The target is 8-oxo-dGTP diphosphatase from Candidatus Hamiltonella defensa: MKEVKKIDVAIGIIQDTQKKIFITQRHKNVHFAGFWEFPGGKIEKNETPDIALARELFEETRITIRSASLLQMKKEIHDDLITCLYFYLVEKWEGEPCGYEGQKGKWINKSELSALRFPPANDSVIATLLLQK

The starting design is a 94-residue minibinder: DEEARLIEQDERLLIVAFYDDDGRPPRRFVVAVELDGGDIVNAYFATEADARRFYRRLRRVARRDPSLEAIEAFLEEAIREGEVDPEAFELIRR

The site lies mainly along the target's C-terminal helical stretch, where Ile126, Ala127, Leu130 and Leu131 offer a nonpolar surface beside the polar Asp123 and Ser124. It is flanked by the target's Ser114 to Arg117 segment and by a strand carrying Leu71, Gln72 and Lys74. The binder faces it with five strands and nearby loops.

All structures and outcomes here are computed, and none has been measured. Each round applies substitutions to the baseline, the best binder so far.

## Round 1: position 3

E3F replaces a loop glutamate that lies against the target's Leu116 and Arg117 and forms a salt bridge with the latter. The predicted effect on binding is favorable, and E3F enters the baseline.

Phe3 gives up the salt bridge, keeps touching both residues and adds a backbone hydrogen bond to target Ser114. The binder's Phe18 also reaches target Ala127. An aromatic ring probably covers the leucine and the arginine's aliphatic stem better than a carboxylate does.

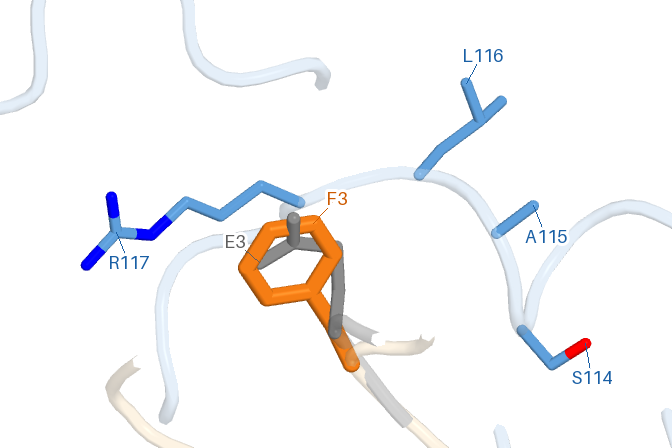
E3F beside target Ser114, Ala115, Leu116 and Arg117, with the old side chain gray, the new one orange and the target's residues blue. Throughout, dashed lines are the polar contacts of just the one model drawn; a bond that most other predictions lack is treated as absent in the text.

## Round 2: positions 9 and 18

Q9F changes a glutamine that grazes target Leu130 and Lys133, while F18S removes a ring resting on target Asp123, Ile126 and Ala127. Together they leave the predicted hold on the target far looser, and neither is kept.

The variant has no reliable placement on the target. Losing the ring is a plausible cause, but this round cannot separate the substitutions.

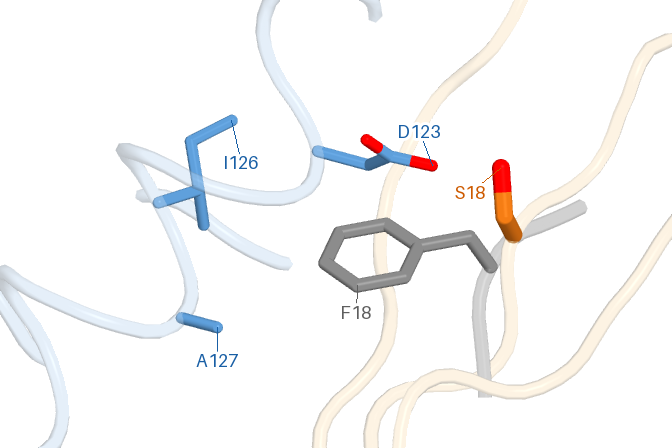
F18S with target Asp123, Ile126 and Ala127.

## Round 3: positions 4, 14 and 18

A4L, L14F and F18R come together. Ala4 touches target Ser114 and hydrogen-bonds to its backbone, Leu14 lies against target Leu130 and Leu131, and Phe18 covers the helix around target Ile126. Should these be adopted, the target is expected to be held far more weakly, so the baseline stands.

No dependable complex emerges. Crowding at positions 4 and 14, or a charge on a largely nonpolar patch at 18, could each be responsible.

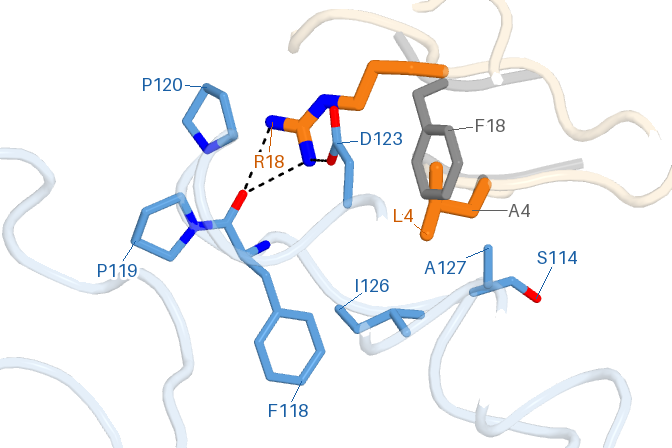
F18R and A4L near target Ser114, Pro120, Asp123, Ile126 and Ala127.

## Round 4: position 12

R12I alters a loop arginine that only brushes target Leu131. It appears to impair predicted binding and is dropped.

Ile12 makes the same marginal contact, while elsewhere the binder's Tyr44 loses its hydrogen bond to target Lys74. The local contacts do not explain the decline.

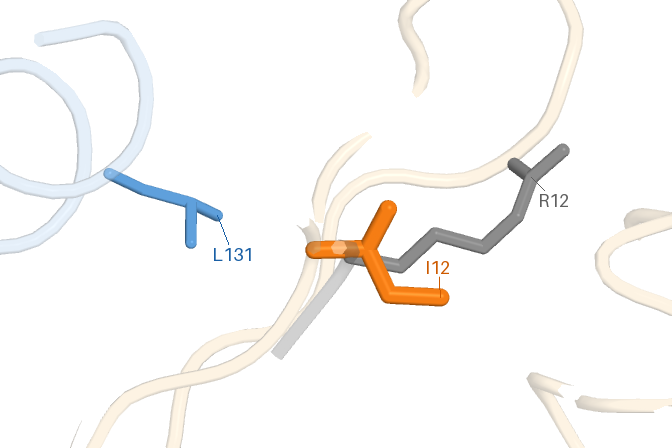
R12I next to target Leu131.

## Round 5: position 18

F18P puts proline in the second strand, in place of the ring that meets target Asp123, Ile126 and Ala127. With it installed, the design is predicted to be a far inferior binder, and Phe18 stays.

The binding mode becomes uncertain. Proline covers much less surface and lacks the backbone NH used in strand pairing, so both interface and fold may suffer.

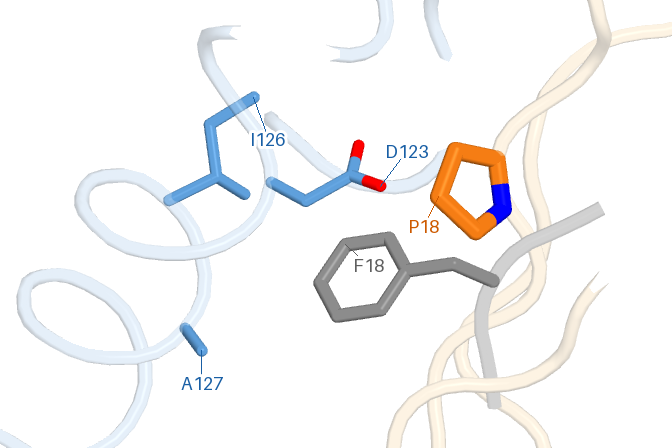
F18P facing target Asp123, Ile126 and Ala127.

## Round 6: position 90

E90D shortens a fifth-strand glutamate that forms a salt bridge with target Lys74 and a hydrogen bond with target Ser124. When it goes into the binder, predicted affinity rises, and it joins the baseline.

Asp90 keeps the salt bridge but lacks the serine bond in this model. A shorter, less flexible acid may meet the lysine at lower entropic cost, though the contacts alone do not account for the gain.

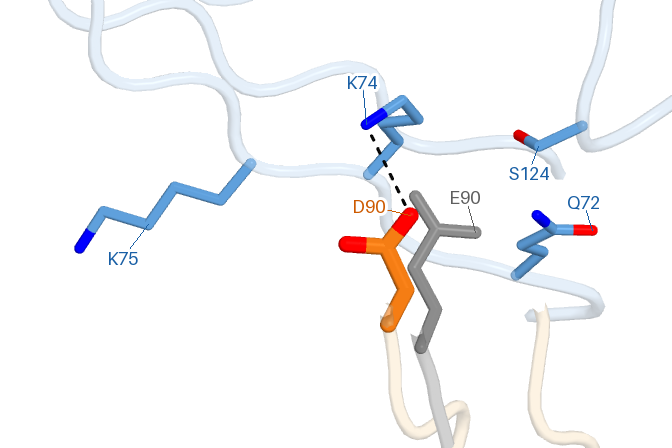
E90D among target Gln72, Lys74, Lys75 and Ser124.

## Round 7: positions 13, 32 and 34

L13I, A32G and E34F change strand residues that skim target Leu131, with Glu34 also near target Gln132. The computed effect is strongly unfavorable, and the set is discarded.

The new residues still only skim Leu131, so the contacts offer little explanation. Glycine may weaken the binder's sheet, but no substitution is isolated.

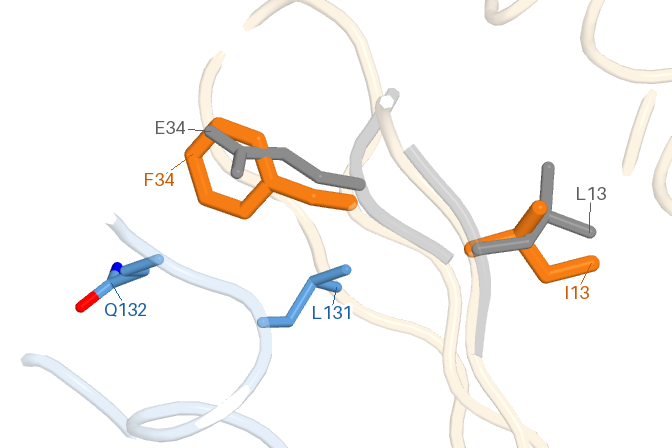
E34F and L13I beside target Leu131 and Gln132.

## Round 8: position 14

L14R exchanges the leucine lying against target Leu130 and Leu131 for arginine. It leaves the modelled grip much looser, so Leu14 remains.

The binder no longer settles convincingly on the target. These leucines offer a charged group nothing to pair with, and they probably need a nonpolar partner of suitable size.

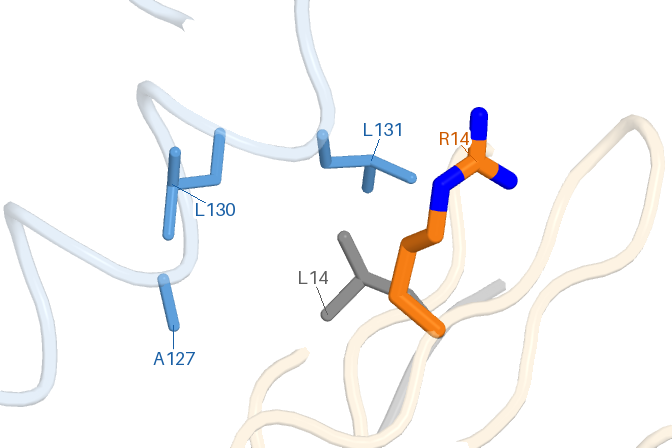
L14R with target Ala127, Leu130 and Leu131.

## Round 9: position 18

F18S now comes alone, taking the ring away from target Asp123, Ile126 and Ala127. Were it adopted, the target would be held far more weakly according to the prediction, and it is set aside.

Again there is no trustworthy docked structure, so F18S can produce a loss like that of round 2 without Q9F. Serine is presumably too small and polar to cover this part of the helix.

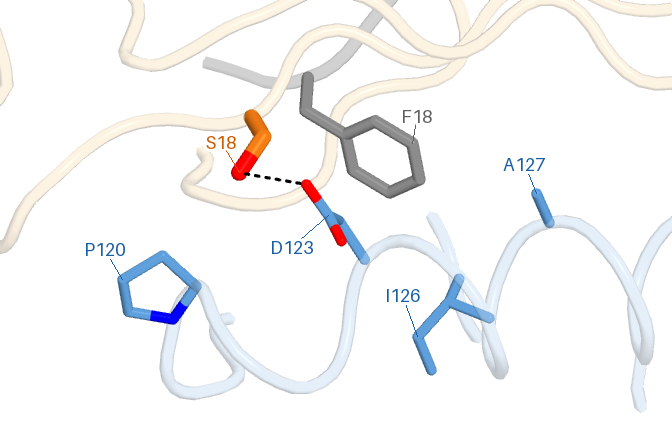
F18S opposite target Pro120, Asp123, Ile126 and Ala127.

## Round 10: positions 6 and 30

L6I reshapes a leucine that just reaches target Lys133, and V30I enlarges a valine resting on target Ala127. The pair appears to improve binding in the model, and both are carried forward.

Ile6 meets target Leu130, and Ile30 spreads across target Asp123, Ser124 and Ala127. Elsewhere, binder Phe3 gains contact with target Ala115, binder Glu34 with target Leu131, and binder Asp90 hydrogen-bonds to target Ser124. Isoleucine suits strands and may fill the space against the helix better, but the credit cannot be divided.

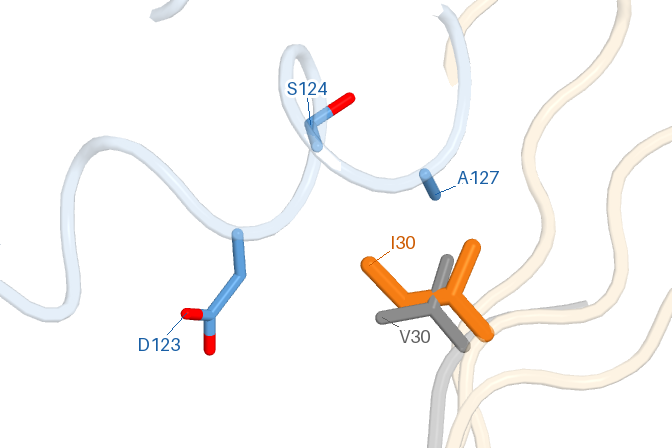
V30I against target Asp123, Ser124 and Ala127.

## Round 11: position 12

R12G strips away the loop side chain at the fringe of target Leu131. With glycine installed, the design is predicted to be a roughly equivalent binder, and the baseline is unchanged.

Gly12 remains marginal to the interface. The arginine seems dispensable, so the decline in round 4 may reflect a poor fit of β-branched isoleucine in this loop.

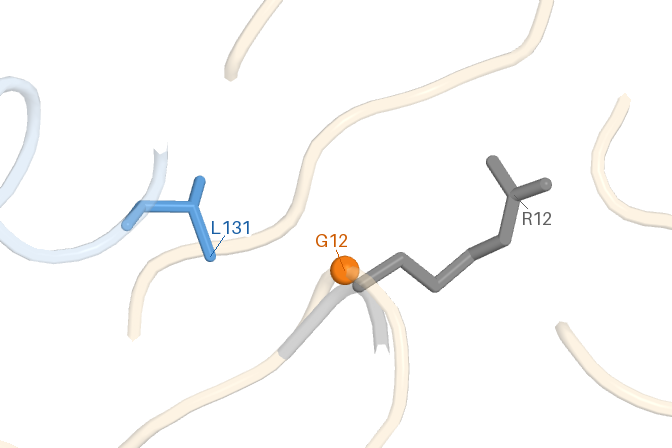
R12G near target Leu131.

## Round 12: position 21

D21S replaces a loop aspartate that, in the current baseline, forms a salt bridge with target Arg117. When serine goes in, computed affinity holds about level, and the substitution is not taken up.

Ser21 has no lasting contact with the target. The bridge probably contributes little, as is common for charge pairs exposed to water.

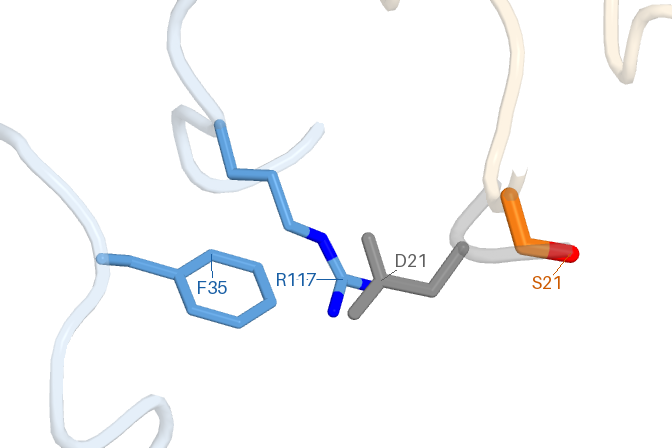
D21S with target Phe35 and Arg117.

## Round 13: positions 12, 18 and 21

R12D, F18H and D21W alter, respectively, the light contact with target Leu131, the ring over target Asp123, Ile126 and Ala127, and the bridge to target Arg117. The predicted effect is highly unfavorable, and none is retained.

The model cannot place this variant with assurance. Histidine's smaller, more polar ring is a likely contributor given rounds 5 and 9, but the other substitutions may share responsibility.

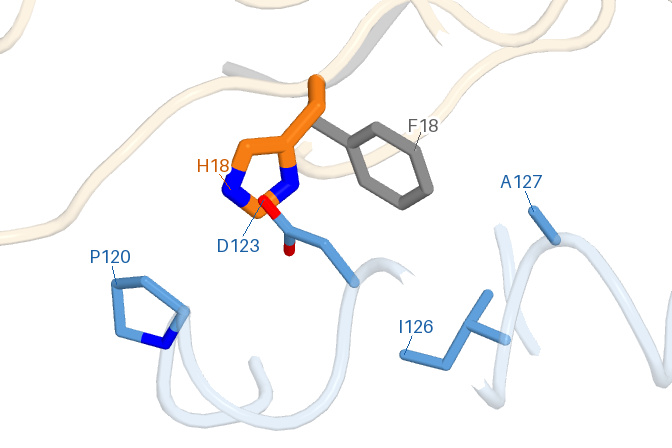
F18H, with the variant laid onto the earlier design's pose, by target Pro120, Asp123, Ile126 and Ala127.

## Round 14: positions 3 and 18

F3E restores the original glutamate where phenylalanine lies along target Ser114 to Arg117, and F18D puts an acid in place of the ring over target Asp123, Ile126 and Ala127. They leave the expected hold far looser, and both phenylalanines stay.

No well-defined complex results. Glu3 is compatible with docking in the starting design, so suspicion falls mainly on Asp18, which would remove nonpolar cover and bring a like charge toward target Asp123.

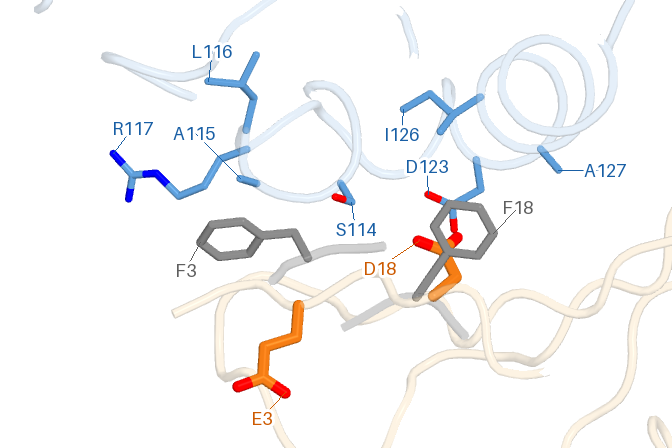
F3E and F18D, with the variant laid onto the earlier design's pose, near target Ser114 to Arg117, Asp123, Ile126 and Ala127.

## Round 15: position 27

R27Y changes a third-strand arginine that touches target Pro120 and forms a salt bridge with target Asp123. Should it be adopted, the target is predicted to be held about as tightly, so Arg27 stays.

Tyr27 hydrogen-bonds to Asp123 and loses the proline contact. A neutral donor seems sufficient, perhaps because the binder's neighboring Arg28 can also pair with that aspartate.

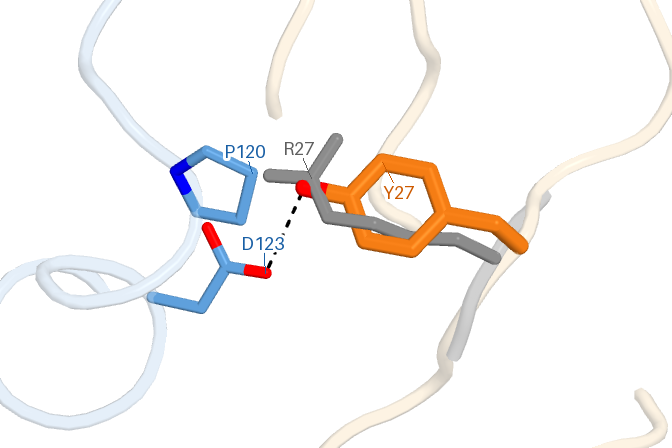
R27Y with target Pro120 and Asp123.

## Round 16: positions 13 and 44

L13Q alters a leucine at the margin of target Leu131. Y44Q replaces a tyrosine that leans on target Lys74 and hydrogen-bonds to both it and target Ser124. The pair appears to have little effect on predicted binding and is left out.

Gln13 stays peripheral, and Gln44 merely grazes Lys74. Binder Ile92 gains contact with target Leu71, while binder Glu34 loses its contact with target Leu131. The tyrosine's bonds look expendable, although compensating changes could mask a cost.

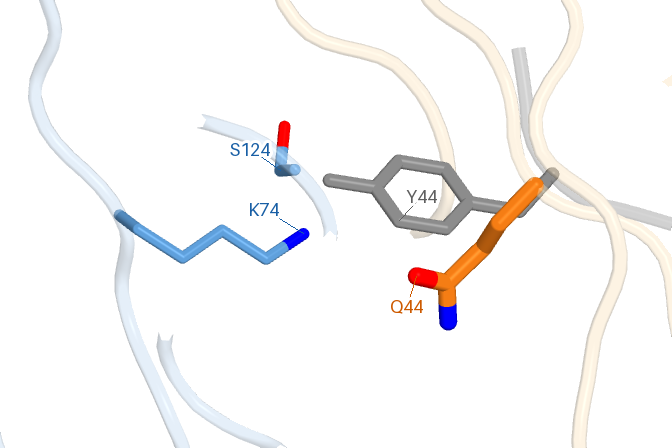
Y44Q beside target Lys74 and Ser124.

## Round 17: positions 9, 35 and 43

Q9E charges a first-strand glutamine that lightly touches target Lys133, while L35A and A43V change strand residues with no persistent target contact. With these installed, the design is predicted to be a superior binder and becomes the baseline.

Glu9 forms a salt bridge with Lys133, while Ala35 and Val43 stay out of the interface. Binder Ile6 now touches that lysine too, and binder Arg93 makes a backbone hydrogen bond with target Leu71. Binder Ala4 trades packing against target Ser114 for another hydrogen bond, binder Glu34 loses contact with target Leu131, and binder Tyr44 loses its bond to target Ser124. The new charge pair is a plausible source of the gain, but changes within the binder's fold may matter as well.

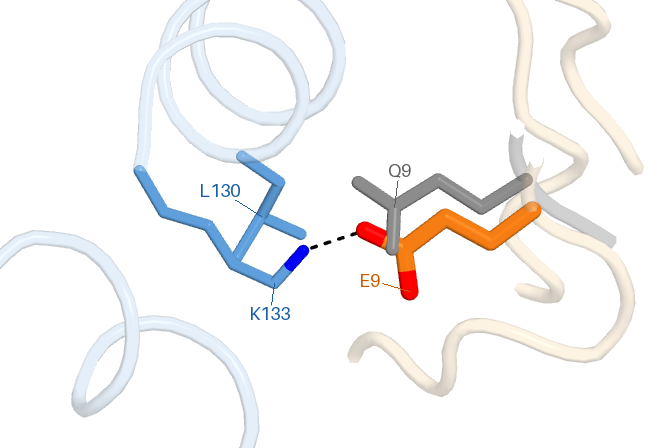
Q9E near target Leu130 and Lys133.

## Round 18: position 33

V33T adds polarity to a third-strand position that hardly reaches target Leu131. When it goes into the binder, expected affinity is essentially unchanged, and Val33 is kept.

Thr33 is just as peripheral, though binder Ala32 now meets target Ala127 and binder Ile92 meets target Thr128. Threonine preserves valine's branched shape, which likely explains the tolerance.

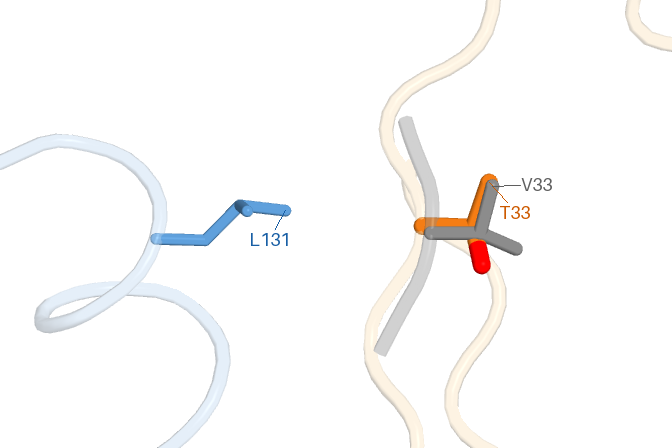
V33T next to target Leu131.

## The resulting design

The best design comes from round 17 and carries E3F, L6I, Q9E, V30I, L35A, A43V and E90D. It is predicted to bind far better than the start, with a confidently modelled interface.

Its sequence is: DEFARIIEEDERLLIVAFYDDDGRPPRRFIVAVEADGGDIVNVYFATEADARRFYRRLRRVARRDPSLEAIEAFLEEAIREGEVDPEAFDLIRR

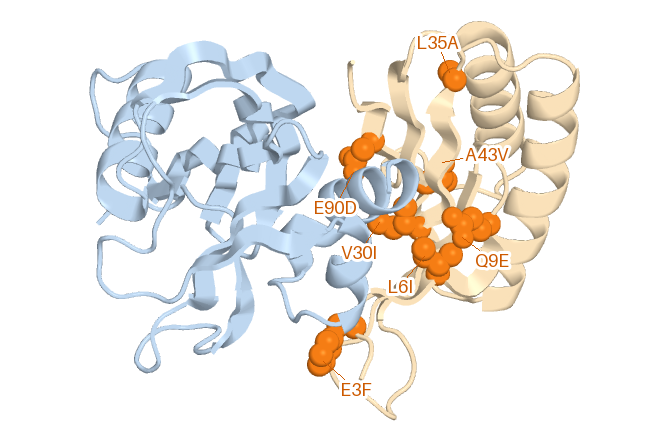
The whole final complex, with the target pale blue, the binder pale orange and side chains that differ from the start shown as orange spheres.

## What the target wants

The predictions favor nonpolar cover of the target's C-terminal helix. Its clearest anchors are binder Phe18 over target Asp123, Ile126 and Ala127, and binder Leu14 against target Leu130 and Leu131. Binder Val16 and Ile40 extend this surface but are untested, and Ile6 and Ile30 are favored as a pair.

Around that center, the models favor an aromatic residue at binder position 3 against target Leu116 and Arg117, and a short acid at 90 facing target Lys74. An acid at binder position 9 complements target Lys133, though its benefit is not isolated. Opposite target Asp123, binder position 27 accepts either arginine or tyrosine as a hydrogen-bond donor. Binder positions 21 and 33 tolerate small polar residues, and 13 and 44 together accept glutamine.

The predictions argue most strongly against replacing Phe18, especially with serine or proline, and against arginine at binder position 14. They also disfavor isoleucine at 12 and the combination of L13I, A32G and E34F, so a position that makes little contact with the target is not necessarily free to change.